Designing a minibinder against kinesin light chain

The target is a kinesin light chain from Rotaria, or possibly one domain of it. The site is a broad, mostly helical surface with a mix of aromatic, aliphatic and charged side chains.

Target sequence: MGDYRKALEFYEKALKIRDKALPPNHPSLAGSHLNFAVCYERMGDYAEALNALKNAFQIQQKTFQEGNPNFALTYSWLGRVHRSMKDYSKALENFEKCLAIFQQTLPERHPHQAITYSNIGDVHQLLGDYEMSLSFHRKALDIQENVQCNPLECATTYINLGETYREMKDYPTALTYFQKGLQIRQNNLPKNHPDLAIIYHNLAKVYLATRQYSMAMKNVEQAVEIAQEKLPSNHPHLLDYKETFEKIQKKL

Starting binder, 65 residues: MSYEDLTKEDKLYLKYEPMIDDYGQKNLLRPASNPEYLDRYFDKNFSTIDNFEEALKELKEEEKQ

In silico complex, binder last:
């Protein structure tokens, strides 16, 4: 894990320097507060993250007119912090404000809209609103396949769709999407890449749920092996993969 | 006050901040469902901070001569 405290100290010093060199409410000062919010969110200090976002928002209000694209960035991070706090209603509210700005200021099917659709779809999955989740992830996929043509972005959306179908207990459909994501990532990433471990773990959960314990073990072992090599010993993904490994091991 | 009035140390902070900020800004719009991408981008930012700290040490040694 990185040293977010060291990053905060750097950002505080840089802000102090910018305060001396720039007029009050210069837009760069809002960016400094966004950097604080990112660090605080990653540290789990959500009250501090929200305060930093409030400070960024206040600067932007004095600099930009309502609907300016710079507000979309702040709304997106407000959505992310509230999601991390499990305040899904406020997460959706802020992501929808972000989306509204992009819809009014960007061309139809812009890549920023795809990202926002994915964020909304993710929150709906966490709420158990699976049909809404599928709808928003499909909107993201349309843009990624037909406008961006970026295989790795498509792979991420395939994994999100697969996770939603797994929660719905539609395991054949979940496997189809996970295999699509796996094929793309295998073709574009080294075989020991952590993003492959995510898919192997998802496959293992499906195989466990369908009582295919040998296949479940094969996939979770690959996930653990990659994560042990590439991630710190206390990384949440590694801990999650090991927990799944133990569940499968009890069934063998 | 202008940029030219800043100390060499202050200028070094401002030189490295956009490198860190640009990397963070790219991650501000990434999907929340894939936080591992964000963690990897932050690992690169921490490496950039380490490089800054080395540059700061070199600047301070030069100023002692």
């Amino acid at each position: 894990m990185g040293d977010y405290r060291k990053a905060l100290e750097f950002y505080e010093k840089a802000l102090k320097i910018r305060d001396k060199a720039l007029p009050p409410n210069h837009p760069s000062l809002a960016g400094s507060h966004l950097n604080f919010a990112v660090c605080y969110e990653r540290m789990g200090d959500y009250a501090e993250a929200l305060n930093a976002l409030k400070n960024a928002f206040q600067i932007q209000q004095k600099t930009f007119q309502e609907g300016n694209p710079n507000f979309a960035l702040t709304y997106s991070w407000l959505g992310r912090v509230h999601r991390s706090m499990k305040d899904y209603s406020k997460a959706l509210e802020n992501f929808e404000k972000c989306l509204a700005i992009f819809q009014q200021t960007l061309p139809e099917r812009h890549p920023h809209q795809a990202i926002t659709y994915s964020n909304i779809g993710d929150v709906h999955q966490l709420l158990g609103d699976y049909e809404m989740s599928l709808s928003f992830h499909r909107k993201a996929l349309d843009i990624q396949e037909n406008v961006q043509c970026n295989p790795l972005e498509c792979a991420t959306t395939y994994i999100n769709l697969g996770e939603t179908y797994r929660e719905m207990k539609d395991y054949p459909t979940a496997l189809t999407y996970f295999q699509k994501g796996l094929q793309i990532r295998q073709n574009n990433l080294p075989k020991n890449h952590p993003d492959l471990a995510i898919i192997y773990h998802n496959l293992a959960k499906v195989y466990l749920a369908t009582r295919q314990y040998s296949m479940a073990m094969k996939n979770v072992e690959q996930a653990v092996e990659i994560a042990q090599e590439k991630l710190p010993s206390n990384h949440p993904h590694l801990l999650d993969y090991k927990e799944t490994f133990e569940k499968i091991q009890k069934k063998l | 006050m202008s940029y030219e009035d800043l100390t060499k140390e202050d200028k070094l902070y401002l030189k490295y901040e956009p490198m860190i900020d640009d990397y963070g800004q790219k991650n501000l719009l990434r999907p929340a469902s894939n936080p591992e991408y964000l963690d990897r981008y932050f690992d690169k930012n921490f490496s950039t901070i380490d490089n800054f700290e080395e540059a700061l040490k070199e600047l301070k040694e030069e100023e002692k001569q």

All structures and outcomes described here come from computational prediction, and none from experiment. Each variant makes one or two substitutions in the working design, the best binder so far, and is compared with it. The starting binder fills that role first. It has no reliable placement on the target, so its contacts cannot be assigned.

1. What happens when L28F puts an aromatic ring in place of a leucine in the binder's first helix? Prediction: Predicted binding stays about the same. The binder's placement remains uncertain, and the working design keeps L28.

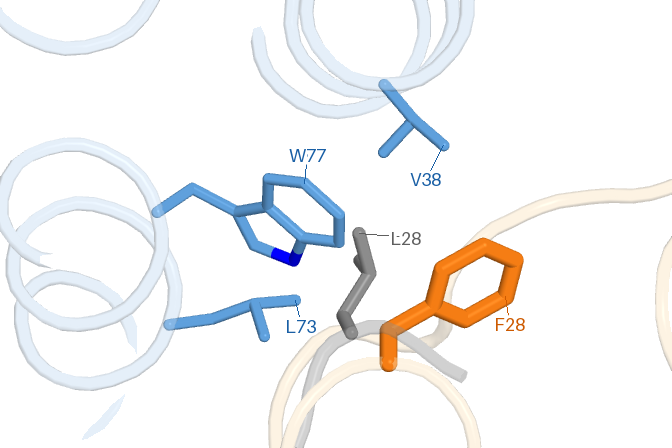
L28F with target V38, L73 and W77; close-ups show the old side chain in gray, the new one in orange and target residues in blue. These views use one predicted model apiece and draw its polar contacts as dashes; a bond that most other predictions lack is treated as absent in the text.

2. How does L38Y, a change from leucine to the larger, partly polar tyrosine in the second helix, fare? Prediction: It is neither a better nor a poorer predicted binder. There is still no dependable pose to interpret, and L38 stays.

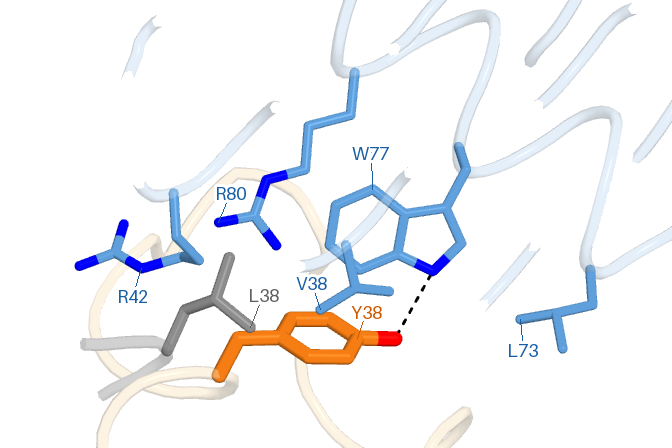
L38Y with target V38, R42, L73, W77 and R80.

3. What comes of F46Y, which adds a hydroxyl to a ring in the second helix? Prediction: The variant is a comparable predicted binder. The ring's surroundings remain unknown, and the substitution is not kept.

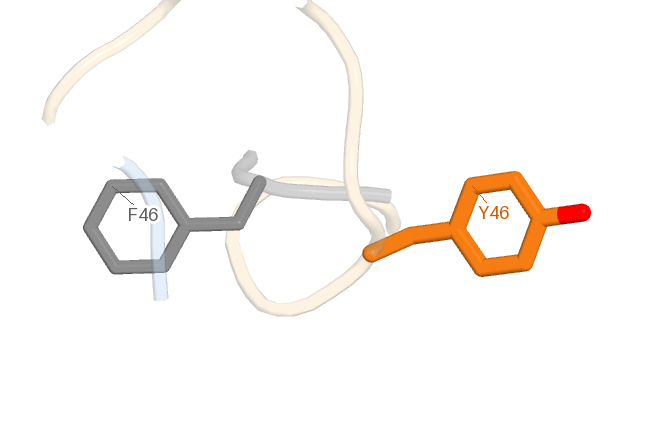
F46Y, with the old binder overlaid on the new pose and no target residue near enough to draw.

4. Does it matter if P31Q replaces a proline in the first helix with glutamine? Prediction: Predicted binding is essentially unchanged. Proline often strains a helix, but this replacement does not settle the binder on the target, and it is dropped.

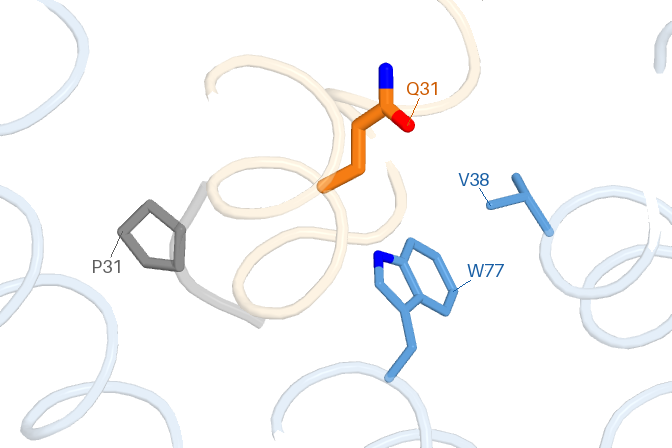
P31Q with target V38 and W77, the old binder overlaid on the new pose.

5. What does R40K do by exchanging one positive side chain for another in the second helix? Prediction: The result is a similar predicted binder, again without a clear placement. R40 remains.

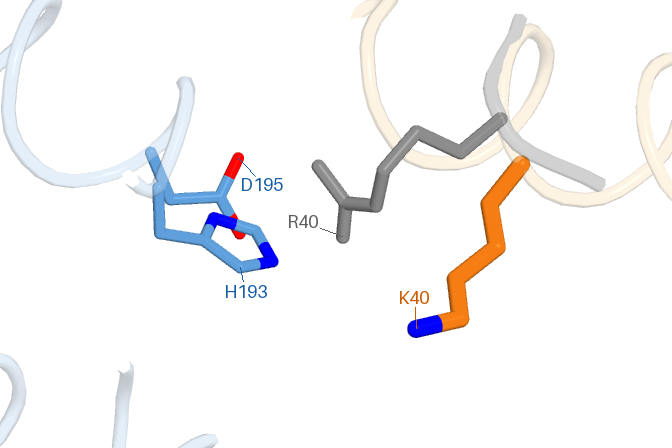
R40K with target H193 and D195.

6. What if R40E reverses the charge at that position? Prediction: This variant is also level with the working design in predicted binding, and is not kept. Charge here seems to matter little while the binder lacks a defined pose.

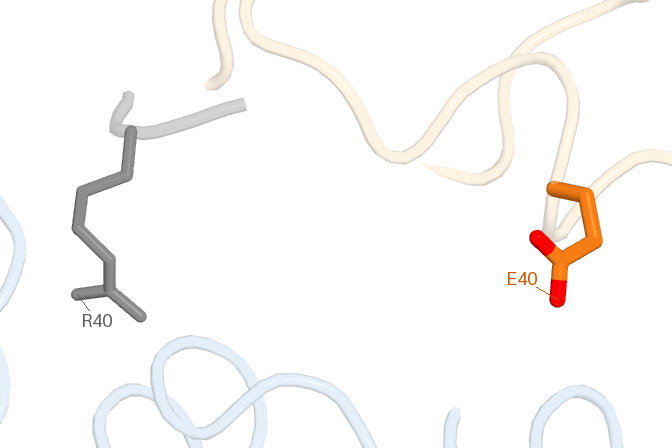
R40E, with the old binder overlaid on the new pose and no target residue within drawing range.

7. What is the effect of E36D, which shortens an acidic side chain in the second helix? Prediction: Little changes in predicted binding. No contacts can be trusted for either residue, and E36 stays.

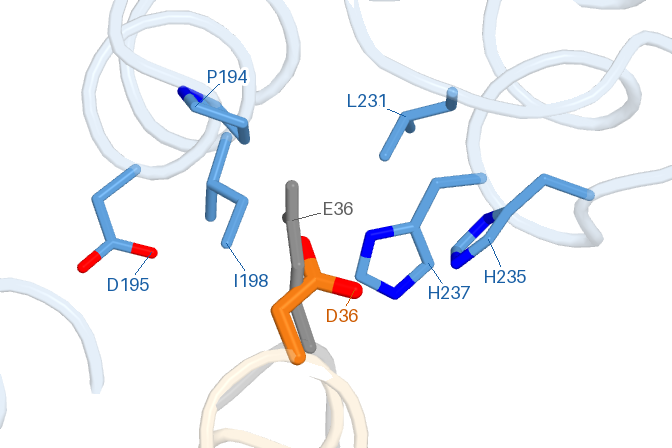
E36D with target P194, D195, I198, L231, H235 and H237.

8. How do D10R and N27E fare together, reversing one negative charge and adding another in the first helix? Prediction: The pair makes a poorer predicted binder and is discarded. With neither design reliably placed, contacts cannot explain the decline or assign it to one substitution.

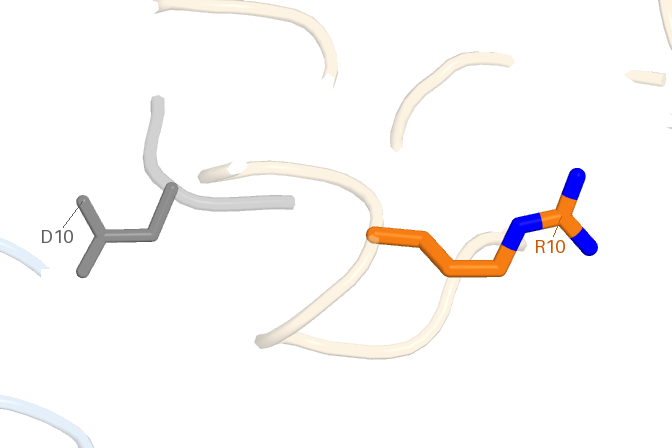
D10R, with the old binder overlaid on the new pose and no target residue close enough to show.

9. What follows from I20M, a more flexible side chain in the first helix, with Y37I, which trades a ring for a branched side chain in the second? Prediction: As a predicted binder, the variant roughly matches the working design. Its placement is unresolved, and neither substitution is retained.

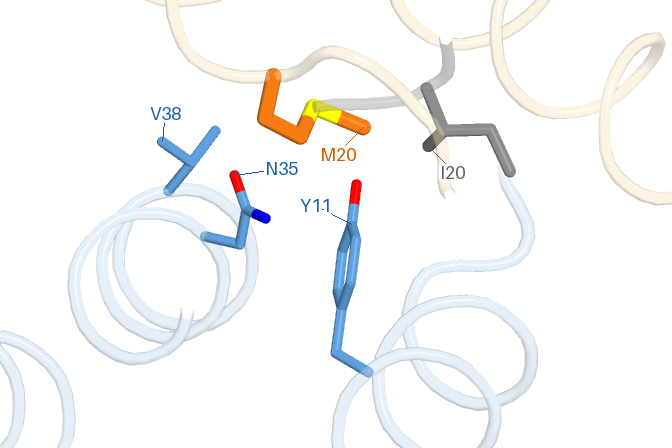
I20M with target Y11, N35 and V38, the old binder overlaid on the new pose.

10. What happens when E53S swaps a glutamate in the second helix for a small, neutral serine? Prediction: Predicted binding is much as before, and the pose is still uncertain. The starting sequence remains the working design.

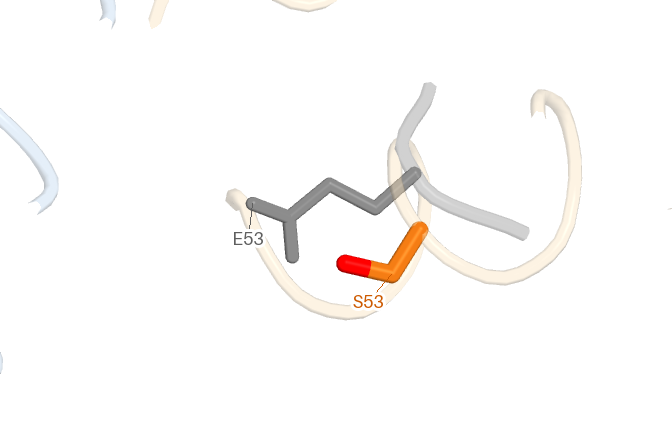
E53S, with the old binder overlaid on the new pose and no target residue near enough to draw.

11. What about P31A in the first helix together with F42I in the second, where neither old residue has assignable contacts? Prediction: This is a far better predicted binder, and it becomes the working design. The binder now takes a defined pose. A backbone hydrogen bond links A31 to target R80, while I42 rests against target Y4, V38 and R42. Alanine may allow a more regular helix, and isoleucine may fit where phenylalanine is too bulky. Neither is tested alone, although P31Q suggests that merely removing the proline is not enough.

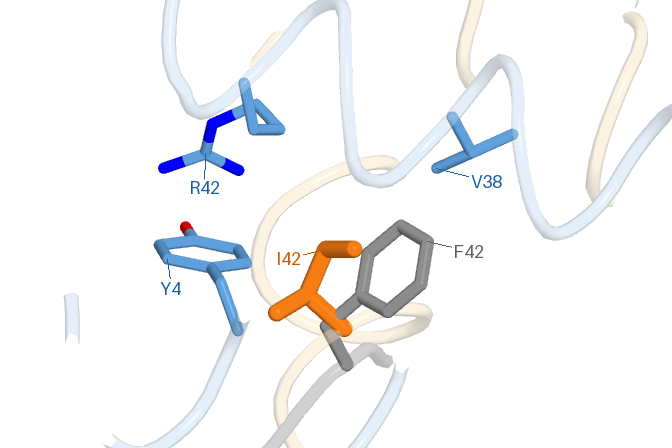
F42I with target Y4, V38 and R42.

12. What does S33T do in the first helix, where the serine touches target N119 and forms both backbone and side-chain hydrogen bonds with it? Prediction: The variant is an equivalent predicted binder, so S33 stays. Threonine still touches target N119 but makes neither hydrogen bond, which suggests that those bonds contribute little overall.

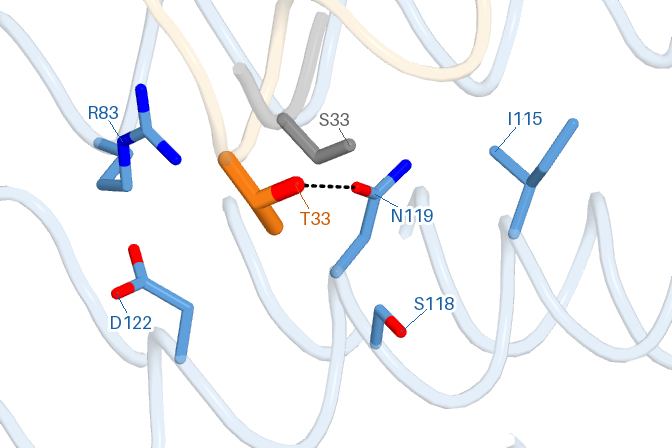
S33T with target R83, I115, S118, N119 and D122.

13. How does D10E fare, lengthening a first-helix aspartate that lies against target I17? Prediction: A better predicted binder results, and E10 joins the working design. Glutamate keeps the contact with target I17 and adds a salt bridge to target K20, although binder K26 loses touch with target H112. The extra methylene probably brings the negative charge within reach of the lysine. The decline with D10R fits this reading, but that variant has a second substitution and no reliable pose.

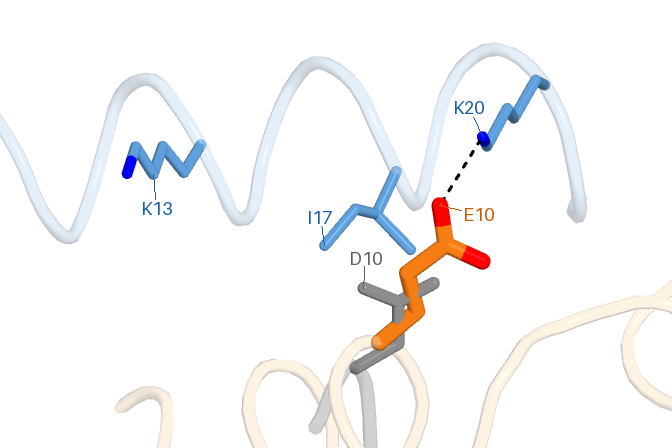
D10E with target K13, I17 and K20.

14. What if Y16V puts valine in place of the first-helix tyrosine that sits against target F10? Prediction: The variant is a far poorer predicted binder, and Y16 stays. Valine still touches target F10, but binder E17 loses its packing against target F10 and A14, as does binder E53 against target K6. A small, beta-branched residue offers less surface and suits a helix less well, which may unsettle the surrounding interface.

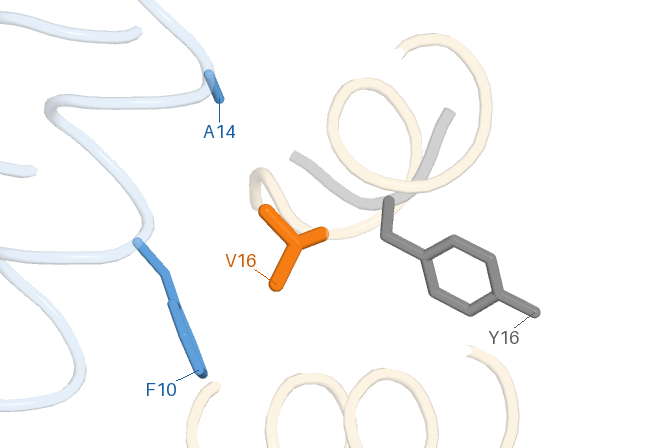
Y16V with target F10 and A14.

15. What comes of L38W and E53Q in the second helix, where the leucine contacts target R42 and W77, and the glutamate lies against target K6 in a salt bridge? Prediction: Together they give a far poorer predicted binder, and both are dropped. Tryptophan keeps the leucine's partners and adds target V38, while glutamine only grazes target K6. Binder L28 loses its packing with target W77, and binder A32 loses packing with target R80 and a backbone hydrogen bond to target R83. Crowding by the large ring, the missing salt bridge, or both may be responsible. The neutral L38Y and E53S variants cannot decide this, since they lack a defined interface to disrupt.

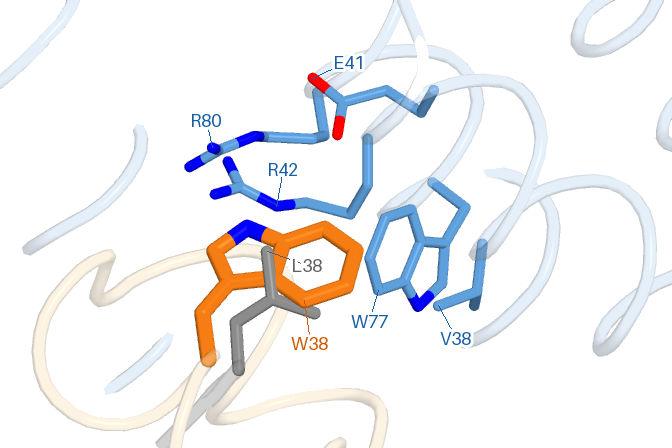
L38W with target V38, E41, R42, W77 and R80.

16. What is the effect of L14E and L29E in the first helix, where L14 touches target I17 and R18, and L29 touches target F102, H112 and I115? Prediction: The outcome is a far poorer predicted binder, so both leucines remain. The variant can no longer be placed with confidence. Burying a charge against largely nonpolar surface is costly and is a likely cause, though the two substitutions cannot be judged separately.

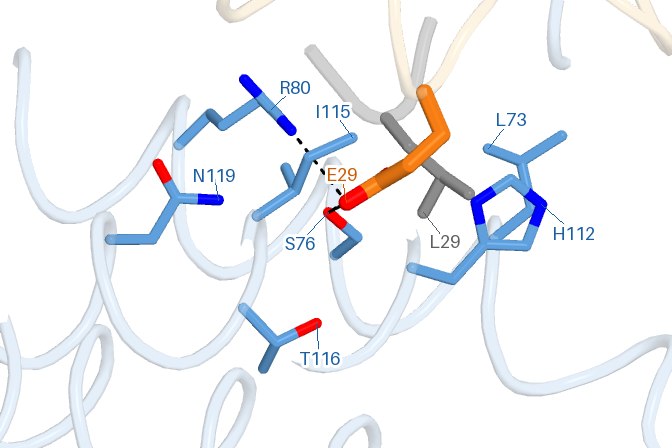
L29E with target L73, S76, R80, H112, I115, T116 and N119.

17. What happens when P18D replaces a first-helix proline that only brushes target N35? Prediction: It yields a far better predicted binder and is carried into the working design. Aspartate forms a salt bridge with target R18. Binder E17 gains packing against that arginine too, and binder I20 against target F10 and Y11. Hydrogen bonds from binder A31, A32 and Y37 to target R80, R83 and E153, respectively, are lost. The new charge pair and relief of proline strain may both help seat this stretch of helix, apparently outweighing those losses.

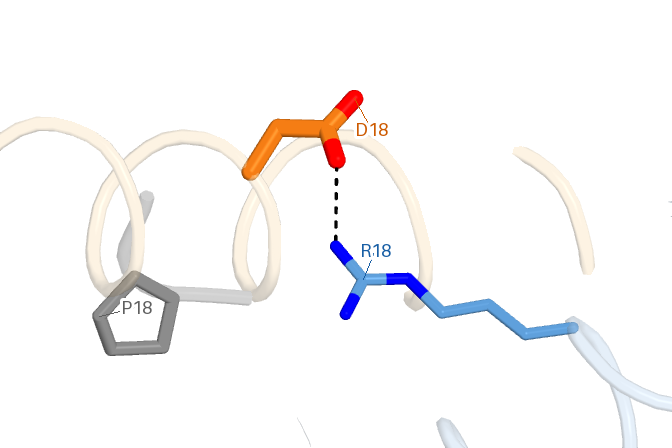
P18D with target R18, the old binder overlaid on the new pose.

18. How does Y16R fare, placing a long, positive side chain where the tyrosine meets target F10? Prediction: Arginine makes for a poorer predicted binder and is not kept. It still touches target F10, but binder E17 loses its salt bridge to target R18 and its hydrogen bond to target N35, and binder I20 parts from target F10. Gains elsewhere do not compensate: binder Y13 meets target A14, and backbone hydrogen bonds link binder E17 and A31 to target R18 and R80, respectively. Taken with Y16V, this suggests that the aromatic ring helps hold neighboring contacts in place.

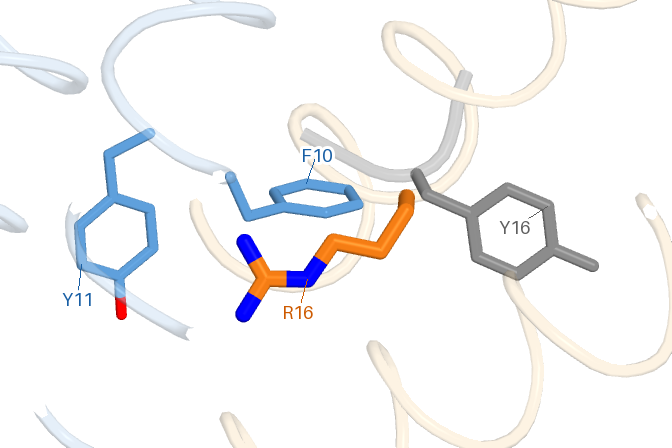
Y16R with target F10 and Y11.

The best design overall is variant 17, which carries D10E, P18D, P31A and F42I. It is a far better predicted binder than the start, with a confidently modelled interface.

Final sequence: MSYEDLTKEEKLYLKYEDMIDDYGQKNLLRAASNPEYLDRYIDKNFSTIDNFEEALKELKEEEKQ

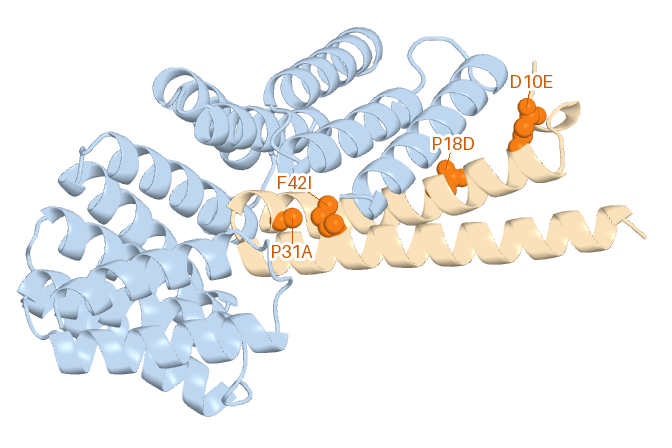
The whole final complex, with the target in pale blue, the binder in pale orange and side chains that differ from the start as orange spheres.

For this target, the predictions favor a helical binder that meets basic residues with acidic ones. Binder E10 pairs with target K20, and binder E17, D18 and D21 with target R18. Single substitutions support glutamate at position 10 and aspartate at 18. In the final model, binder D39 also pairs with target R42, and binder D50 and E53 with target K6.

They also favor well-fitted nonpolar packing. Binder Y13, Y16, I20, I49 and F52 gather around target F10, with tyrosine preferred over valine or arginine at 16. Binder L14 covers target I17, binder L28 and L38 meet target W77, and binder L29 lies against target L73, F102, H112 and I115. Alanine at binder position 31 and isoleucine at 42, the latter against target R42, are supported as a pair.

The predictions argue against proline at binder position 18, losing the ring at 16, making positions 14 and 29 both acidic, and combining tryptophan at 38 with glutamine at 53. They favor side chains that preserve their neighbors' packing and charge pairs, since a substitution can keep its own contact and still weaken predicted binding.